Engineer: The target is a cupin type-2 domain-containing protein from Bacillota.

Target sequence: MAGELKREGKYLAKLGDGNQFPSEYGIYTEQTAEIIPTDYFLVGSSFCSPGKAHAAHAHDDCDEIILFQGGEGIFTVGDERYEIREGDMYFAPKGVAHSAENTSVVPLRMTVVKVKERYTKK

Starting minibinder: MKVYVKVLQENFDEELQKELLEVVEEFKKLNETLKDATLKVYELPKEKGKVKVFVESNPKGSYSSESYEESADDLEEFLKERGFDVEVHAVDFF

Co-folded model of the target and the binder:
Amino acid sequence: MAGELKREGKYLAKLGDGNQFPSEYGIYTEQTAEIIPTDYFLVGSSFCSPGKAHAAHAHDDCDEIILFQGGEGIFTVGDERYEIREGDMYFAPKGVAHSAENTSVVPLRMTVVKVKERYTKK
Amino acid sequence: MKVYVKVLQENFDEELQKELLEVVEEFKKLNETLKDATLKVYELPKEKGKVKVFVESNPKGSYSSESYEESADDLEEFLKERGFDVEVHAVDFF
């Protein structure tokens, strides 16, 4: 029996749900830590303000996928630089430095998926 | 990677905020991971009446989330021992 359409429930994390963490570049929302608990990955979203950037860094302990959902900018990973387009997907391997710069006048919006722990051990 | 202090106590006035920031500066002197972090104060609209004190480290190059998670736990204990009602979060975003 398919029920009525829902906008609340344990399978939904809406934009803005979860813990918000402001910074000089904008706002990050950590959606899976409290809303969708999982042992395998963290999912969050980022709004980067015009002219701002996620500064270059690397994660020692996770792989990361960045999905751009709006805006324009420059994504840098390793020694390579890419012009961001809506719908692009980038892979930032464990240990590889990456950054994202908003070169436009609208928010640069992205979803970030990090795999922090794997089920299988060495 | 950043460490965020979320203040849970009510009636958190400017004097208590000043005291909290001074205690966080003391902790930074004792903590290798956060010693060079800058402190920034934000209020989030969804958490009216609460003050978040943010401790941000801007290390160049690669870093480990474990050191930030440990530092967040230590800072939470440090603040609670001194009478503050807080949660401290280590956040590894982007």

Analyst: Every structure and binding outcome here is computed, not measured.

Engineer: What do Y4R and S65Q do to the starting binder?

Analyst: Predicted binding is reduced. Neither this mutant nor the start has a reliable placement on the target, so contacts cannot explain the drop. The start remains the template.

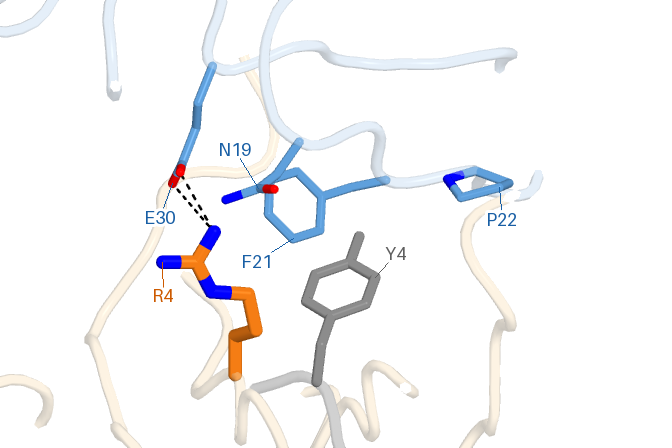
Y4R near target Asn19, Phe21 and Pro22, with the old side chain gray, the new one orange and target residues blue. The close-ups each come from a single predicted structure, whose polar contacts are dashed; the text goes by what most predictions agree on, which may be fewer bonds.

Engineer: And F93P, in a binder loop?

Analyst: The modelled interaction gets stronger, making this the template. The binder now settles into a defined position, with Pro93 against target Tyr28. Proline restricts the backbone, which may help shape the loop.

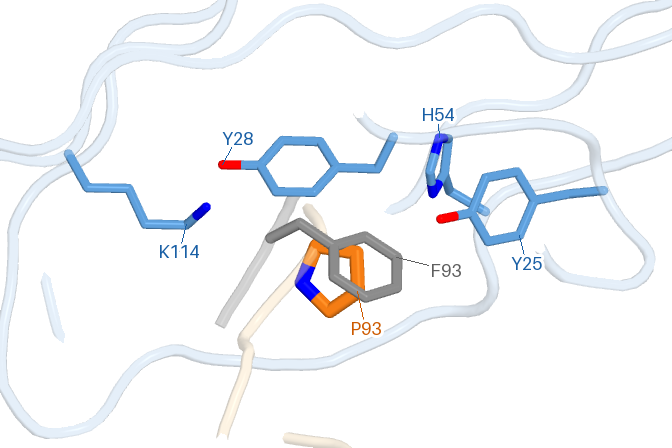
F93P near target Tyr25, Tyr28 and Lys114.

Engineer: How about Y63R with P93D?

Analyst: That scores below the template. Binder position 63 only grazes target Asp60 with either residue. Asp93 keeps the Tyr28 contact and adds packing and a hydrogen bond with target Tyr25, so the contacts leave the decline unexplained.

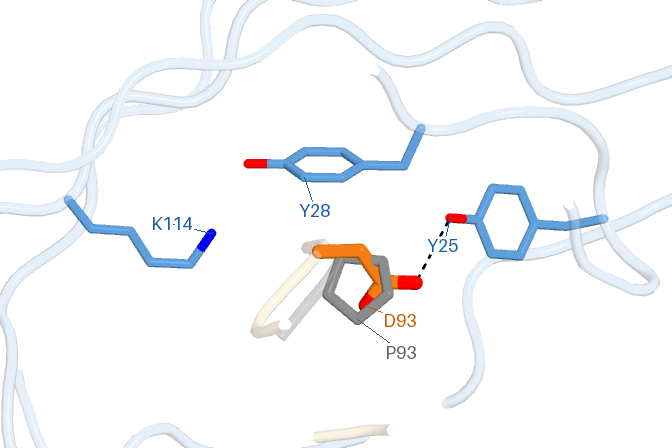
P93D near target Tyr25, Tyr28 and Lys114.

Engineer: What happens with Y4L?

Analyst: Predicted binding falls sharply. Tyr4, on the binder's first strand, rests against target Phe21, whereas the leucine mutant cannot be placed reliably. A greasy side chain alone seems insufficient here.

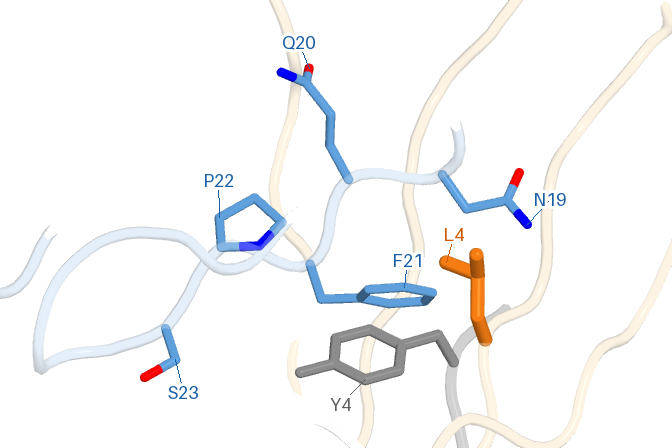
Y4L near target Phe21, Pro22 and Ser23.

Engineer: And the loop changes K60M and D92F?

Analyst: Together they are predicted to destabilize the complex. Binder position 60 has no lasting contact either way. Phe92 still touches target His59 and keeps a backbone hydrogen bond to Lys114, but loses aspartate's hydrogen bond to His59. Binder Phe94 also leaves target Phe75. Either loss could contribute.

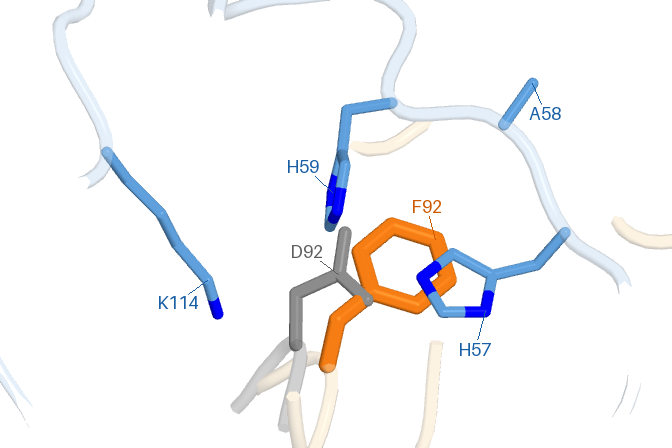
D92F near target His57, His59 and Lys114.

Engineer: What about K46R with P93L?

Analyst: Predicted binding is essentially unchanged, so the template stays. Binder Lys46 brushes target Gly16 and Gln20, while arginine hydrogen-bonds to the Gly16 backbone. Leu93 meets target Tyr28 as proline does, and binder Tyr4 gains target Pro22. Proline is apparently not the only workable residue at 93.

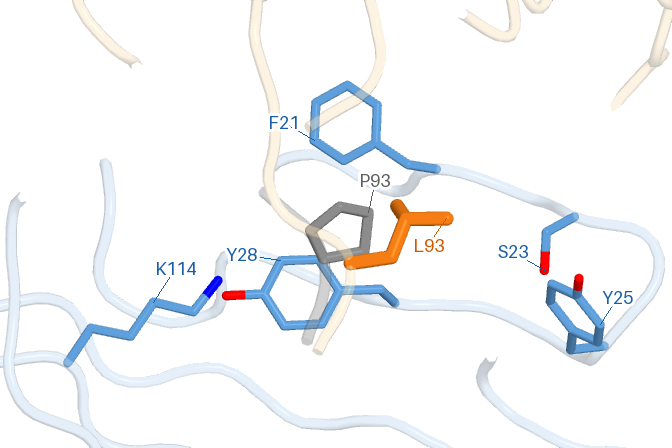
P93L near target Phe21, Tyr25 and Tyr28.

Engineer: How does Y4D fare?

Analyst: It scores far below the template and has no dependable docking position. Aspartate puts a small, charged group where a ring meets target Phe21, probably a poor match for that nonpolar surface.

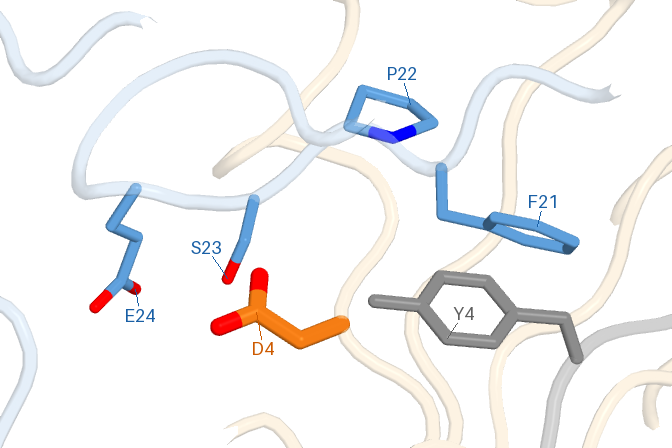
Y4D laid onto the earlier design's pose, near target Phe21, Pro22 and Glu24.

Engineer: And Y4V?

Analyst: The modelled interaction weakens, and the placement is again uncertain. Valine suits a strand, but probably lacks the reach and flat face that Tyr4 offers target Phe21.

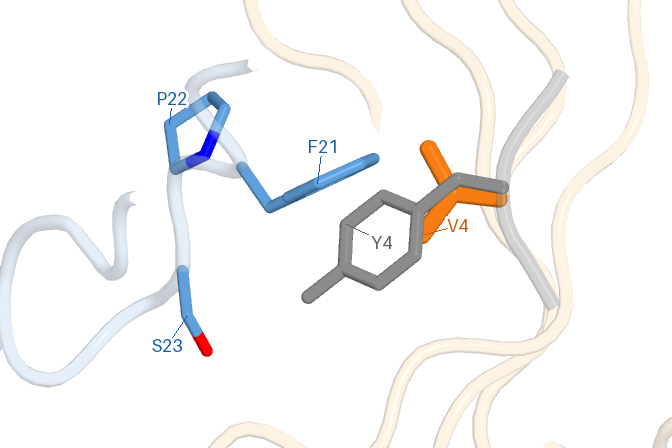
Y4V near target Phe21, Pro22 and Ser23.

Engineer: What if Y4L comes with K46V?

Analyst: Predicted binding is greatly reduced, with no trustworthy arrangement of the complex. The template has Tyr4 on target Phe21 and Lys46 skimming Gly16 and Gln20. Y4L causes a large drop alone, so valine evidently offers no rescue.

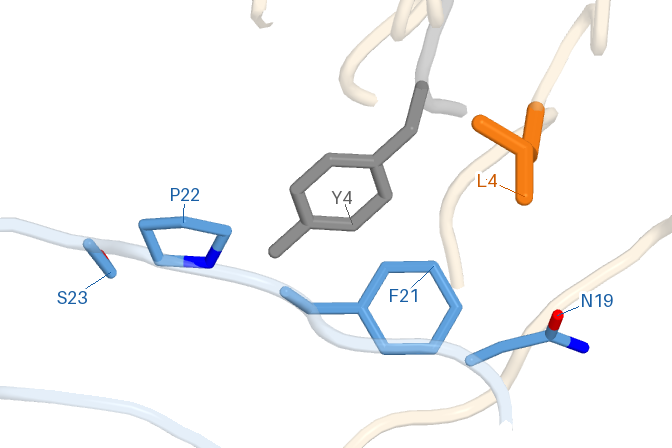
Y4L near target Asn19, Phe21 and Pro22.

Engineer: What do S57I and H89Y do, both on binder strands?

Analyst: They improve predicted binding and enter the template. Position 57 makes no persistent contact before or after. His89 touches target Phe21, and the larger Tyr89 spans both Phe21 and Asn19.

Binder Tyr4 and Phe54 also gain target Pro22, and binder Glu56 hydrogen-bonds to target Ser23. Meanwhile, binder Lys40 loses its salt bridge to target Glu24, and binder Asp92 its packing against target His59. Broader aromatic coverage may help, but neither change is isolated.

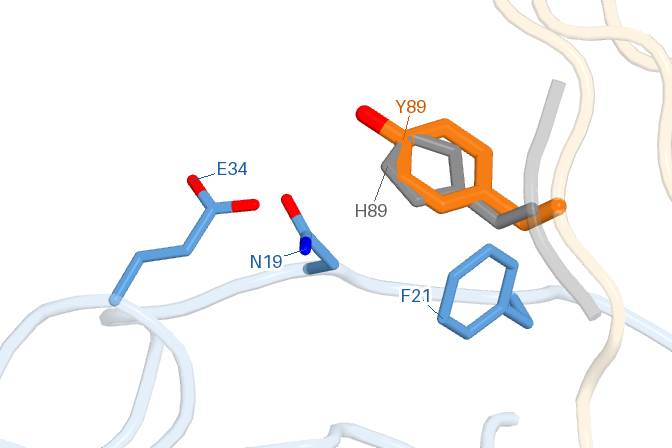
H89Y near target Asn19, Phe21 and Glu34.

Engineer: How about L44F with Y89V?

Analyst: This mutant scores below the template. Leu44, on the binder's second strand, touches target Pro22 and Ile27, but phenylalanine retains only Pro22. Val89 keeps target Phe21 and gives up Asn19. Both positions cover less of the target, which plausibly explains the result.

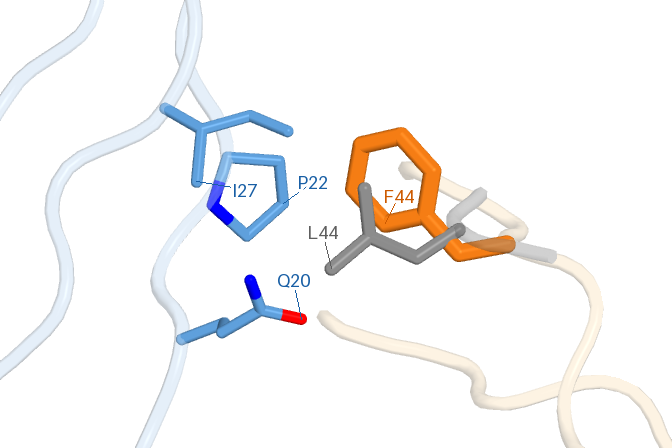
L44F near target Gln20, Pro22 and Ile27.

Engineer: And Y4F?

Analyst: Predicted binding is reduced. In this template, Tyr4 lies against target Phe21 and Pro22 and hydrogen-bonds to the Pro22 backbone. Phenylalanine keeps only Phe21. New links from binder Lys6 to target Asn19 and binder Phe54 to target Gln20 do not compensate. Tyrosine's hydroxyl therefore appears to matter as well as its ring.

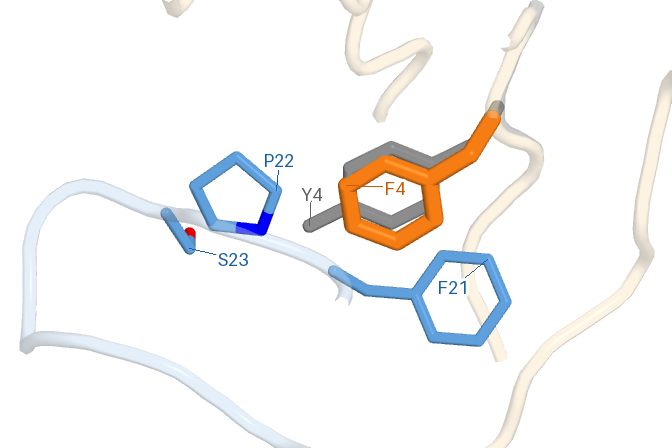
Y4F near target Phe21, Pro22 and Ser23.

Engineer: What comes of S64H with F94R?

Analyst: The modelled interaction gets much weaker, and the binder's position becomes unreliable. Binder Ser64 has only a glancing contact with target Asp60. Phe94, the binder's terminal residue, fills a pocket including target His54, His57, Ile66, Phe75, His98 and Met110, with backbone hydrogen bonds to His57 and His59. That makes F94R the likelier cause, though this pair cannot establish it.

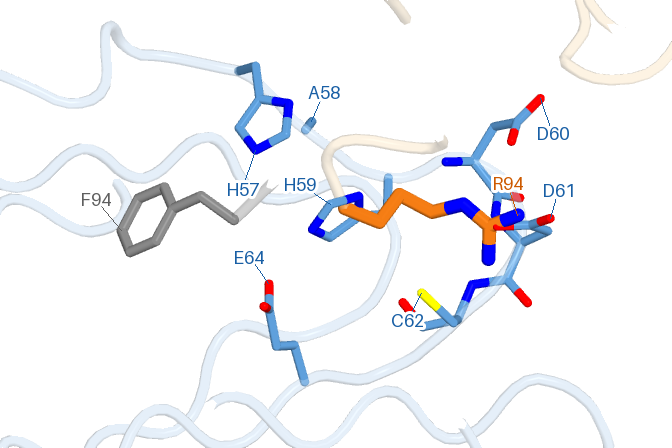
F94R laid onto the earlier design's pose, near target His57, His59 and Glu64.

Engineer: And F54L with P93M?

Analyst: The pair is predicted to destabilize the complex. Binder position 54, on the third strand, trades target Pro22 for Phe21, and Met93 touches Phe21 as well as Tyr28. Binder Lys6 and Tyr89 gain hydrogen bonds to target Asn19, but binder Lys2 and Glu56 lose theirs to target Ser23. Binder Glu69 also approaches target Asp61, a like charge. The lost bonds and repulsion may outweigh the gains.

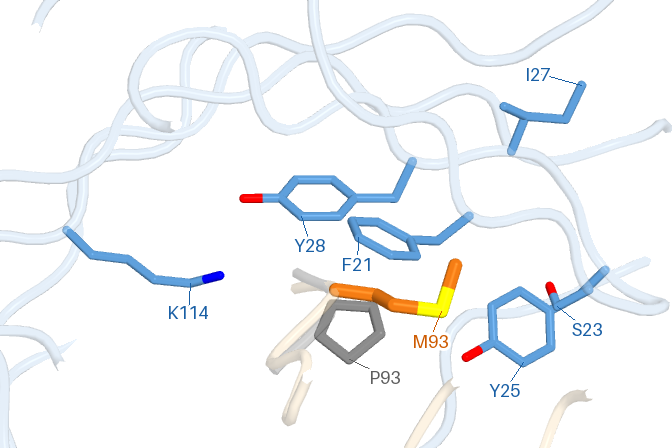
P93M near target Phe21, Tyr25 and Tyr28.

Engineer: What about K2R and Y42V?

Analyst: Predicted binding drops. Arg2 keeps lysine's hydrogen bond to target Ser23 and adds a salt bridge to Glu24. Binder Tyr42, however, stretches along target Pro22, Ser23 and Glu24 and hydrogen-bonds to the Glu24 backbone, while valine reaches only Pro22. Binder Leu44 and Phe54 gain target Gln20 and Phe21, respectively, but binder Glu56 nears the negative Glu24. Lost ring coverage and repulsion are both plausible costs.

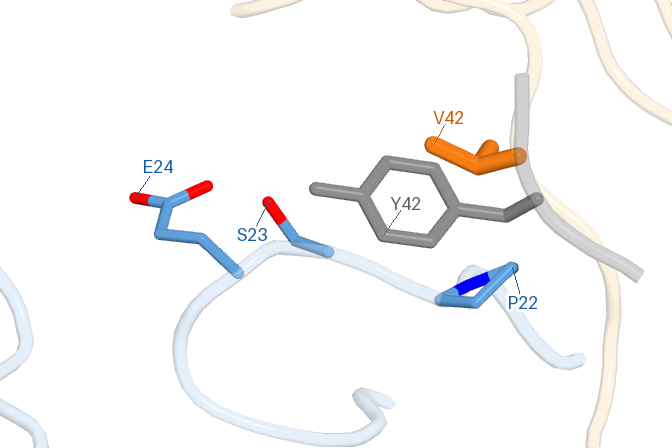
Y42V near target Pro22, Ser23 and Glu24.

Engineer: How does F94R do alone?

Analyst: It scores far below the template, again without a credible placement, so S64H is not needed for the large drop. The pocket around binder Phe94 probably accommodates a long, positively charged side chain poorly.

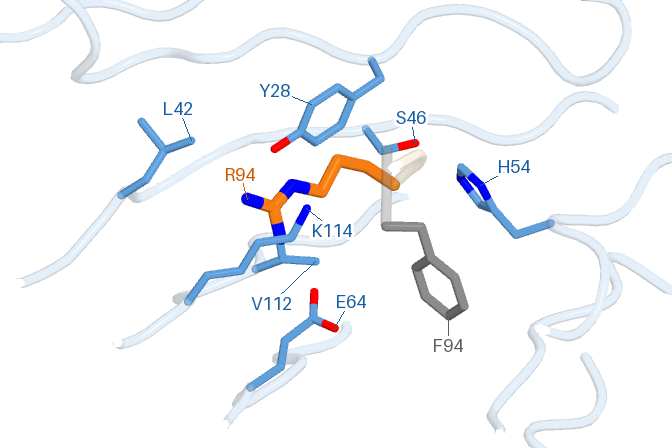
F94R laid onto the earlier design's pose, near target Tyr28, His54, Glu64 and Val112.

Engineer: And Y42F with F94P?

Analyst: The modelled interaction strengthens, and this mutant becomes the template. Phe42 loses the hydrogen bond to the target's Glu24 backbone but still lies along Pro22, Ser23 and Glu24. Pro94 gives up much of phenylalanine's pocket contact and the backbone bond to target His59. It keeps His54, Met110 and the backbone bond to His57, and adds Tyr28 and Val112.

Binder Lys40 regains its salt bridge to target Glu24, and binder Leu44 and Phe54 reach target Gln20. A compact, stiff tail may seat the whole binder better, but the two changes share the result.

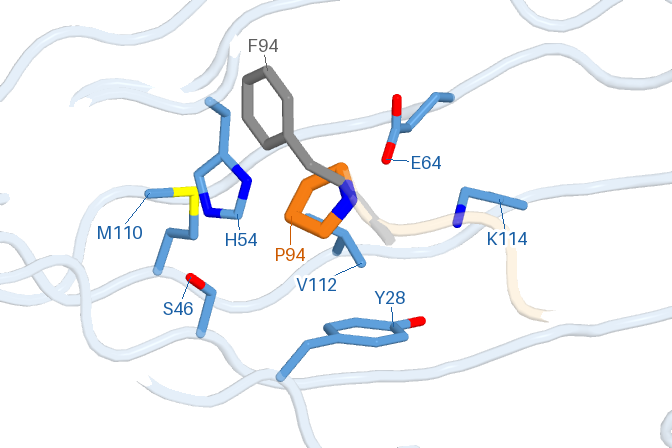
F94P near target Tyr28, His54, Met110 and Val112.

Engineer: Which design comes out best overall?

Analyst: This one, carrying Y42F, S57I, H89Y, F93P and F94P. It scores far above the start, with a confidently predicted interface.

Final sequence: MKVYVKVLQENFDEELQKELLEVVEEFKKLNETLKDATLKVFELPKEKGKVKVFVEINPKGSYSSESYEESADDLEEFLKERGFDVEVYAVDPP

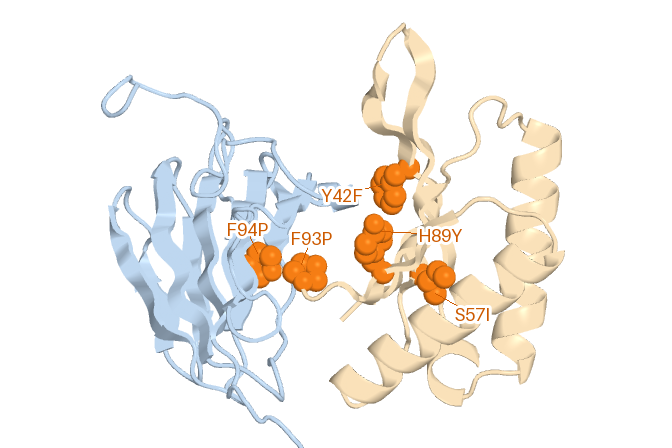
The final complex, with the target pale blue, the binder pale orange and side chains that differ from the start as orange spheres.

Engineer: So what does this target want from a binder?

Analyst: The predictions favor broad, largely aromatic coverage of the target's Asn19 to Glu24 stretch. Binder Tyr4 has the clearest support, beating every replacement tried, and offers a ring for target Phe21 and a hydroxyl for the Pro22 backbone. Binder Phe42, Leu44, Phe54, Tyr89 and Val91 extend that surface, though the evidence for them comes from paired changes or contacts alone. At the rim, binder Lys2 and Glu56 hydrogen-bond to target Ser23, and binder Lys40 pairs with target Glu24.

They also favor a nonpolar tip on the binder's tail, with prolines at 93 and 94 against target Tyr28, and Pro94 reaching His54, Met110 and Val112. Nearby, binder Asp92 hydrogen-bonds to target His59, and binder Ser65 to target Asp60 and Asp61.

The predictions argue most directly against replacing Tyr4 or putting arginine at 94. More tentatively, they disfavor shrinking the rings at 42, 54 and 89, or bringing more acidic side chains near target Glu24 and Asp61.